The target is a C1q domain protein from Eubacteriales.

Target sequence: MQVQLQGSSGGTVANNVNVLFDTVINSPSANITYNAGTGTFFVQQPGNYLISWWVNTDGAGAETTVNFGIRVLSGSVFPSVFASSPSPVTTLQLNGSVLLTVTGTPTTFSLFNNSGATVSYGTSDVQANLVIIGLT

Starting nanobody binder, numbered sequentially rather than by an antibody scheme: QVQLVESGGGLVQAGGSLRLSCAASGITSDILEMAWYRQDPGKQRALVARITSPGDSEYDDSVKGRFTISRDNAKNTVHLQMNSLKPEDTAVYYCNAFAGREKRNYWGQGTQVTVSS

Structure prediction before any mutation:
Amino acid sequence: MQVQLQGSSGGTVANNVNVLFDTVINSPSANITYNAGTGTFFVQQPGNYLISWWVNTDGAGAETTVNFGIRVLSGSVFPSVFASSPSPVTTLQLNGSVLLTVTGTPTTFSLFNNSGATVSYGTSDVQANLVIIGLT
Amino acid sequence: QVQLVESGGGLVQAGGSLRLSCAASGITSDILEMAWYRQDPGKQRALVARITSPGDSEYDDSVKGRFTISRDNAKNTVHLQMNSLKPEDTAVYYCNAFAGREKRNYWGQGTQVTVSS
């Protein structure tokens, strides 16, 4: 599955709030479903999954390290996995990847802002991207 | 035919309690997530609480510790227990269900909650 955020040019995401991807680019498997209303992904088959994502950011204050991560909300026991800006720099493309093991179904996860502050999205045509693929 | 039928709204004094209920029918696949939204006049619907089919819940910060969402998967029902109500909680409350196979959000008609001081 691949999703993007295309409708939030110059928009914001508050601390502890999910990125609300608004565009489904491709959804070839019935085993992965996305709720655009809540920013929640549902994985309905056990296995190993690669999640790759990026977010364009343009502001959270000069003293803020931008931090986003994948969190598992239910279904599997899995630690949150974060990426952060290399220093208090808030204009960048932040990216990350997660090797997720799904043991119980449905396993739910989201990409969320963990920066401790509201983050502004960039003004580009695409503000965020996420791909999830099954490995096994 | 899909229907979400809400009940339990009404007029209550500040500090009181209400229990909202919603029954979903006509959805033939698993309902992966159910939620309550509120709408103020002239504004978009805002998420109040959501609950996944495994039972994980999340709340808007303004209602944490006062409201409790629960669901009965066998009956496809969701409830919102609203305690310690404030005049600011006055709104139309909408039930929502996300169906996995249909990949669709379904909405109820709304129920009015009015909290008097």

All structures and binding effects described here are computed predictions, not experimental measurements.

Q: What happens on changing the binder's glutamate 58 to aspartate, in CDR2?

A: Predicted binding is improved, and the substitution is carried forward. Glu58 only grazes the target's Leu73, and the shorter Asp58, which has the same charge, makes no consistent contact in this model. The contacts do not explain the gain.

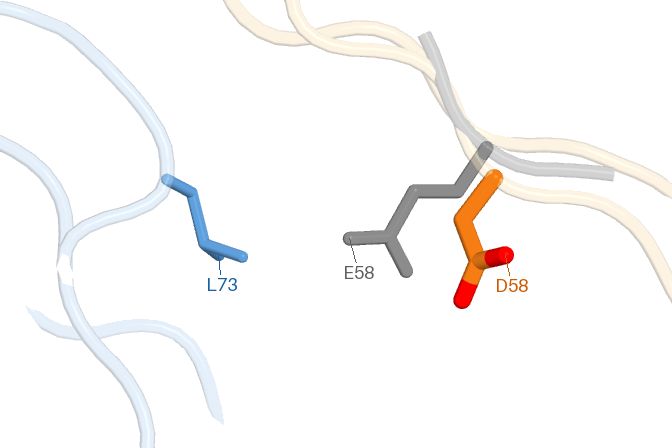
Glutamate 58 to aspartate near target Leu73, with the old side chain in gray, the new one in orange and the target in blue. Here and below, any dashes link polar atoms that lie close in one sampled model; the text follows the consensus of the predictions, so the two can differ.

Q: How does proline 54 to leucine, also in CDR2, fare?

A: Predicted affinity increases greatly, and Leu54 joins Asp58 in the best design so far. Pro54 rests against the target's Ser74 and Pro106, whereas Leu54 touches only Pro106, a suitable nonpolar partner. Nearby, the binder's Thr52 leaves target Phe42 and Thr108 to settle against Leu73 and Ser74, hydrogen bonding to the serine. Removing proline's backbone constraint may let the loop sit better.

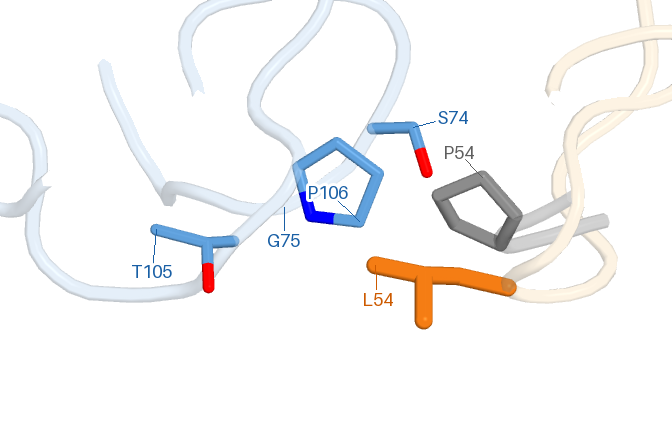
Proline 54 to leucine, with target Ser74 and Pro106.

Q: What does arginine 50 to threonine do in CDR2?

A: Predicted binding is essentially unchanged, so Arg50 stays. The arginine touches target Thr38 and hydrogen bonds to Thr40, but lies near the similarly charged target Arg71. Threonine only skims Thr38, while the binder's Glu33 takes up a bond to Thr40. Lost contact and relief from repulsion may cancel out.

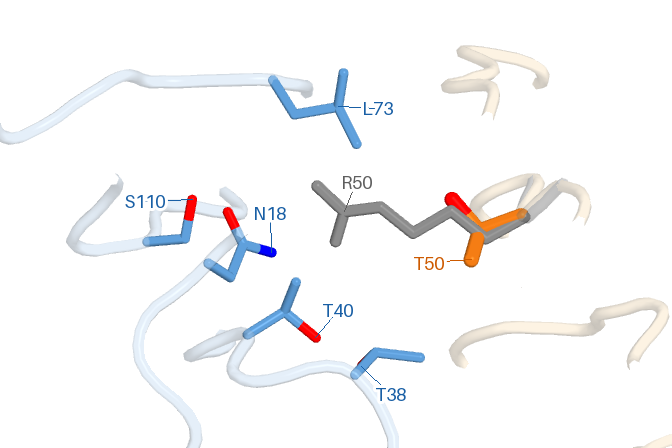
Arginine 50 to threonine, with target Thr38 and Thr40.

Q: What about aspartate 58 to glutamate, which restores the starting residue?

A: It comes out behind in the prediction, and Asp58 remains. With Leu54 in the binder, Asp58 now forms a salt bridge to target Arg71 and touches Leu73. Glutamate makes both contacts too, so they do not account for the difference, though the preference agrees with the first trial.

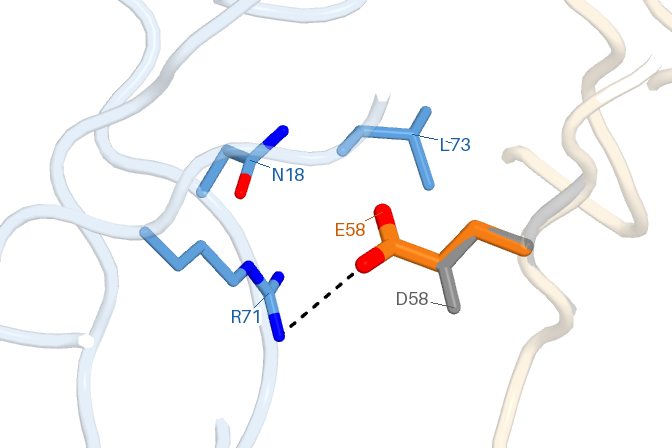
Aspartate 58 to glutamate, with target Arg71 and Leu73.

Q: How does the binder respond to leucine 54 to glycine?

A: Predicted binding is sharply reduced, and Leu54 is kept. Without a side chain, glycine loses the contact with target Pro106. The binder's Thr52 also stops nestling against target Leu73 and Ser74, and its Asp56 loses a hydrogen bond to Ser74. Removing proline is apparently not enough: leucine's bulk probably helps hold CDR2 in place.

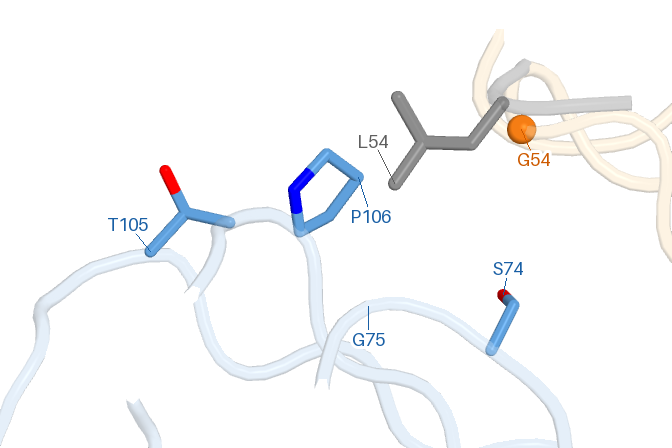
Leucine 54 to glycine, with target Ser74 and Pro106.

Q: What follows from aspartate 56 to isoleucine, in the same loop?

A: It scores far below the best design so far and is dropped. Asp56 lies against target Leu73 and Ser74 and hydrogen bonds to the serine. Isoleucine still touches Ser74, but its nonpolar side chain cannot make that bond. The binder's Thr52 loses its close fit too, and Asp58 its salt bridge to target Arg71, suggesting that Asp56 steadies its neighbors.

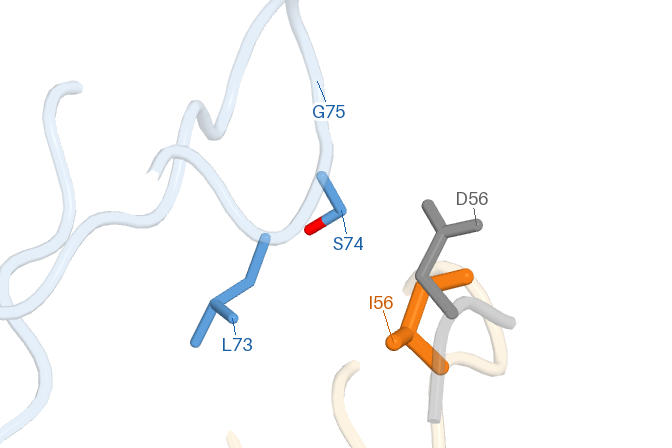
Aspartate 56 to isoleucine, with target Leu73 and Ser74.

Q: In CDR3, what is the effect of phenylalanine 98 to valine?

A: It is predicted to weaken binding greatly, so Phe98 stays. The aromatic ring lies across the target's strand residues Thr33, Tyr34, Asn35 and Phe42. The valine variant cannot be placed reliably on the target, so its contacts are unknown, but valine is plausibly too small to cover this patch.

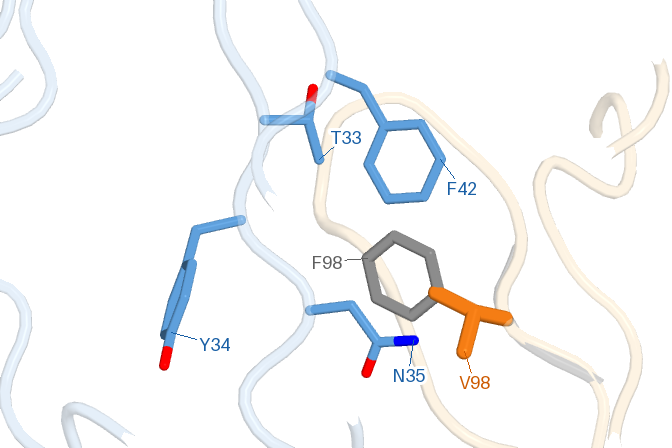
Phenylalanine 98 to valine, laid onto the earlier design's pose, with target Thr33, Tyr34, Asn35 and Phe42.

Q: And phenylalanine 98 to leucine?

A: This also comes out far behind in the prediction and is set aside. Leucine is larger than valine and also hydrophobic, yet again no dependable bound arrangement emerges. The patch around target Phe42 may need the breadth and flatness of a ring.

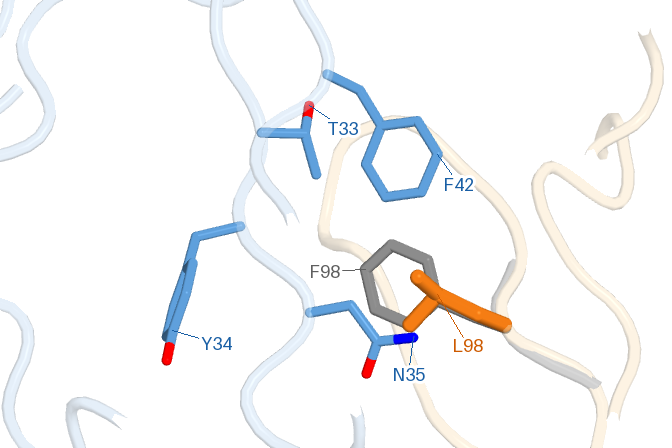
Phenylalanine 98 to leucine, overlaid on the earlier design's pose, with target Tyr34 and Phe42.

Q: Back in CDR2, what does threonine 52 to lysine do?

A: Predicted affinity decreases steeply, and Thr52 is retained. The compact threonine fits against target Leu73 and Ser74 and hydrogen bonds to the latter. With lysine, the binder's placement becomes uncertain. A long, charged side chain may not fit so close to the target's strand.

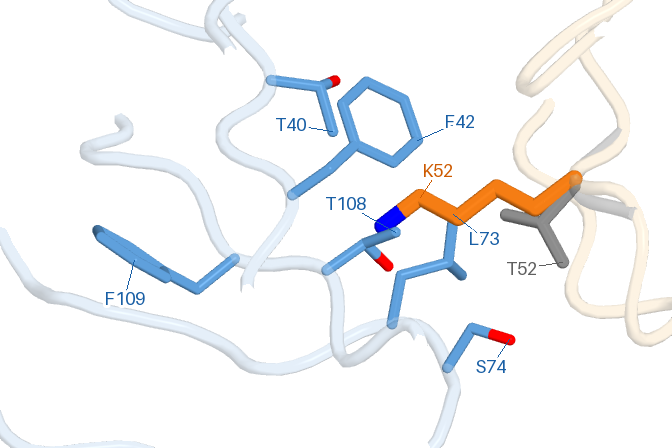
Threonine 52 to lysine, laid onto the earlier design's pose, with target Phe42, Leu73, Ser74 and Thr108.

Q: What comes of a charge reversal, arginine 50 to glutamate?

A: It scores about level with the best design so far, which keeps Arg50. Glutamate touches target Thr38 and Leu73, and the binder's Glu33 again takes over the hydrogen bond to target Thr40. Since neither removing nor reversing the positive charge helps, repulsion from target Arg71 seems not to be the main limitation.

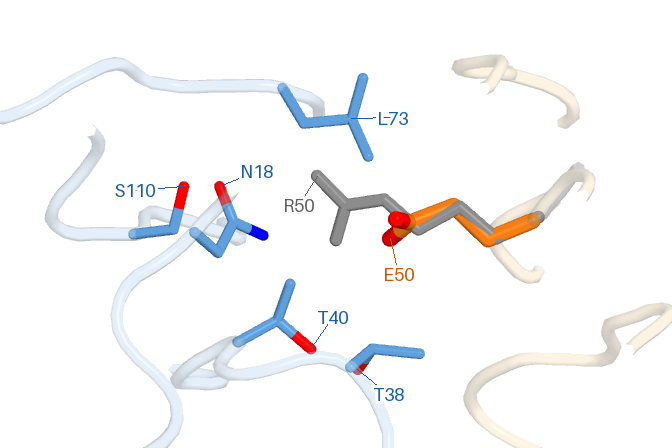
Arginine 50 to glutamate, with target Thr38, Thr40 and Leu73.

Q: How does phenylalanine 98 to aspartate fare?

A: Predicted binding is greatly reduced, and the substitution is discarded. No trustworthy model of the complex results. A short, charged group is probably a poor replacement for the ring against target Phe42, since it covers less surface and is costly to remove from water.

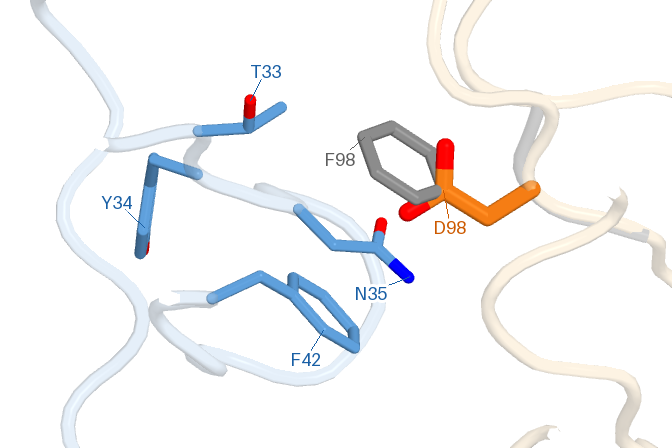
Phenylalanine 98 to aspartate, overlaid on the earlier design's pose, with target Asn35 and Phe42.

Q: In CDR1, what happens with leucine 32 to valine?

A: It comes out far behind in the prediction, so Leu32 stays. Both side chains touch target Phe42, and valine adds Pro106. Other contacts appear too, but the binder's Thr52 loses its snug fit against target Leu73 and Ser74. The shorter side chain may shift how the binder sits, at a cost the new contacts do not repay.

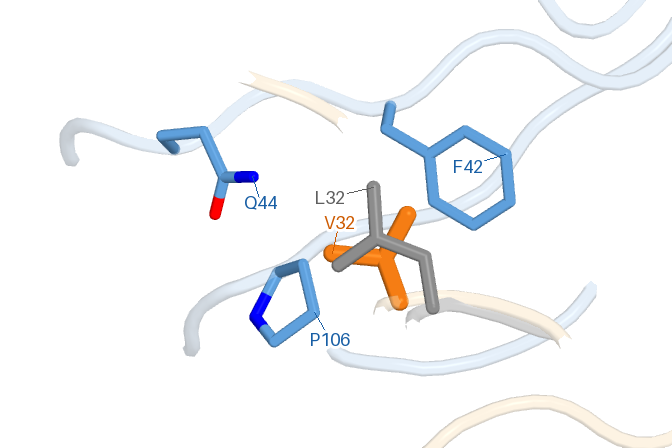
Leucine 32 to valine, with target Phe42, Gln44 and Pro106.

Q: What is the result of phenylalanine 98 to lysine?

A: Predicted affinity decreases sharply, and Phe98 is kept. The variant has no reliable position on the target. With two aliphatic residues and both signs of charge faring badly, the likeliest reading is that the target surface at Thr33, Tyr34, Asn35 and Phe42 suits an aromatic shape.

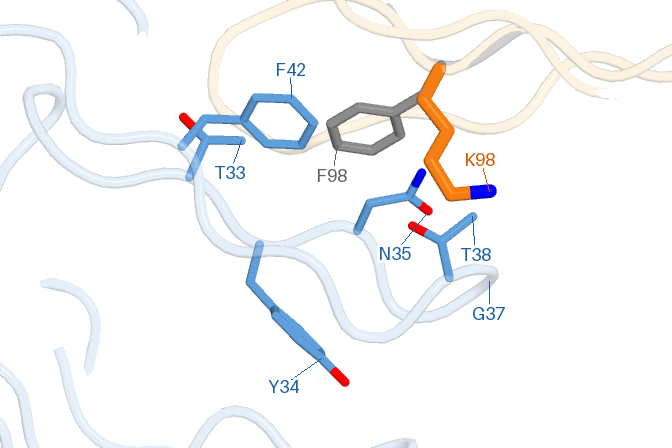
Phenylalanine 98 to lysine, laid onto the earlier design's pose, with target Thr33, Tyr34, Asn35 and Phe42.

Q: Further along CDR3, what does asparagine 105 to tyrosine do?

A: It scores far below the best design so far and is not adopted. Asn105 hydrogen bonds to target Asn35. Tyrosine instead leans on Asn35 and bonds to the backbone of target Tyr34 and Ala36. Meanwhile, the binder's Thr52 loses its contact with target Leu73 and its bond to Ser74, so accommodating the ring may pull CDR2 out of position.

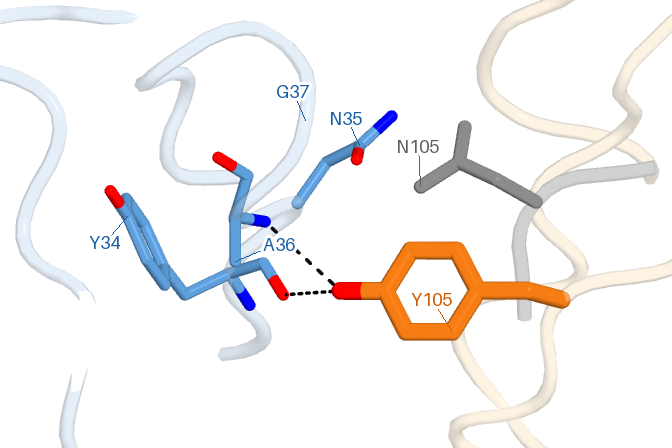
Asparagine 105 to tyrosine, with target Tyr34, Asn35 and Ala36.

Q: What is the effect of arginine 50 to tyrosine?

A: It is predicted to strengthen binding, and Tyr50 enters the best design so far. Where arginine touches target Thr38 and bonds to Thr40, tyrosine spreads over Thr38, Thr40 and Leu73 and hydrogen bonds to target Asn18. The binder's Glu33 picks up the bond to Thr40, but it also does so with threonine or glutamate here, without benefit. The gain therefore more likely comes from the ring's coverage and the bond to Asn18.

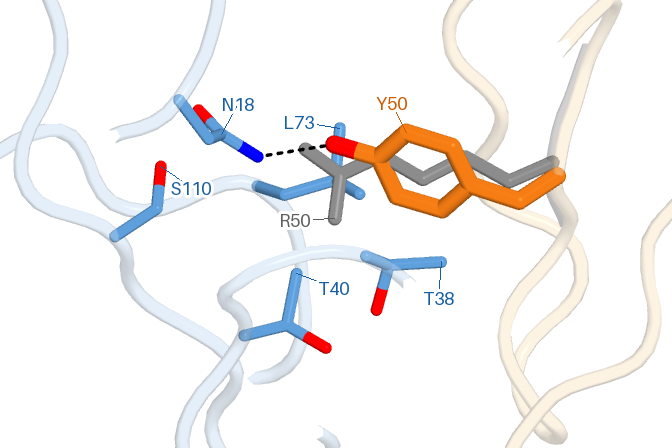
Arginine 50 to tyrosine, with target Asn18, Thr38, Thr40 and Leu73.

Q: With Tyr50 in the binder, how does leucine 54 to proline fare?

A: Predicted binding is much reduced, so Leu54 remains. Proline touches target Ser74 as well as Pro106, but the binder's Tyr50 and Thr52 both lose contact with target Leu73, and Thr52 loses its bond to Ser74. This supports the idea that position 54 acts largely through the seating of the whole loop.

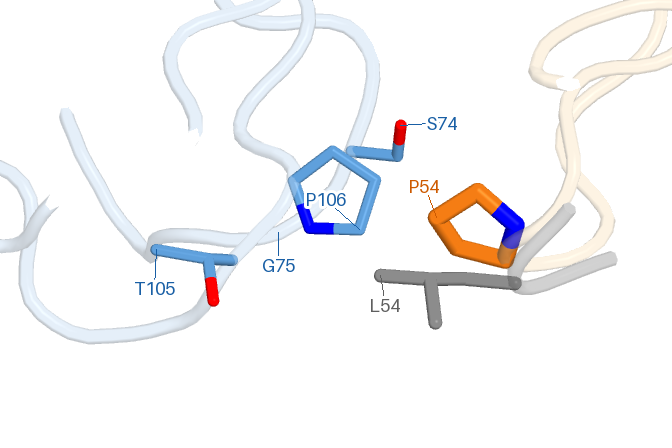
Leucine 54 to proline, with target Ser74 and Pro106.

Q: What happens with aspartate 58 to histidine?

A: Predicted binding is about unchanged, and Asp58 stays. Histidine gives up the salt bridge to target Arg71 to rest against Leu73 and hydrogen bond to its backbone, while the binder's Thr52 and Asp56 lose touch with that leucine. The exchange appears even, which suggests that the salt bridge is replaceable.

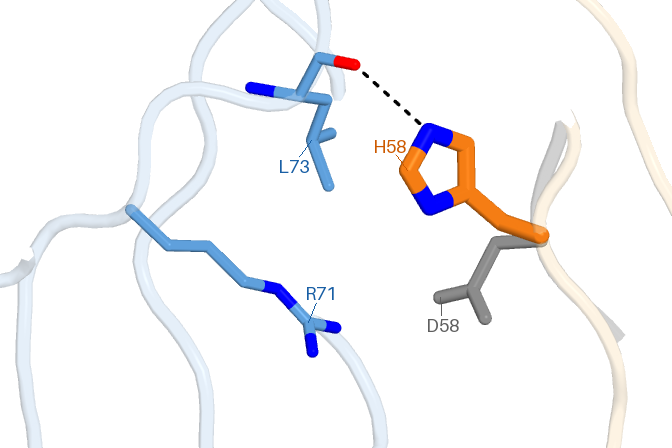
Aspartate 58 to histidine, with target Arg71 and Leu73.

Q: Which design is best overall?

A: The one combining arginine 50 to tyrosine, proline 54 to leucine and glutamate 58 to aspartate, all in CDR2. It comes out far ahead of the starting nanobody in the prediction, and its interface is modelled with confidence.

Final sequence: QVQLVESGGGLVQAGGSLRLSCAASGITSDILEMAWYRQDPGKQRALVAYITSLGDSDYDDSVKGRFTISRDNAKNTVHLQMNSLKPEDTAVYYCNAFAGREKRNYWGQGTQVTVSS

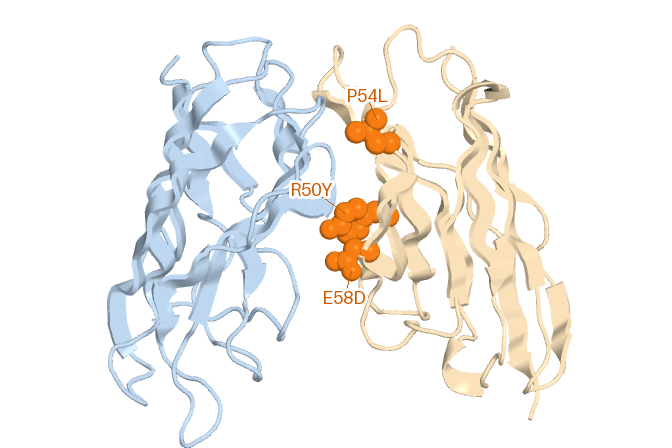
The final complex, with the target in pale blue, the binder in pale orange and the side chains that differ from the start as orange spheres.

Q: What does this target want from a binder?

A: Around the target's Asn35 and Phe42, the predictions favor a binder with an aromatic Phe98, a full-length hydrophobic Leu32 and a small, polar Asn105. The binder's Glu33, never varied, adds hydrogen bonds to target Asn35, Thr38 and Thr40.

In CDR2, they favor compact hydrogen bonding residues, Thr52 and Asp56, against target Leu73 and Ser74. They also favor a nonpolar Leu54 against target Pro106, and a Tyr50 that covers target Thr38, Thr40 and Leu73 while reaching Asn18. At binder position 58, aspartate does better than glutamate, and histidine about as well as aspartate.

The predictions argue against aliphatic or charged residues at binder position 98, proline or glycine at 54, lysine at 52, isoleucine at 56, valine at 32 and tyrosine at 105. Above all, they discourage gaining a local contact at the price of loosening the binder's Thr52 from target Ser74.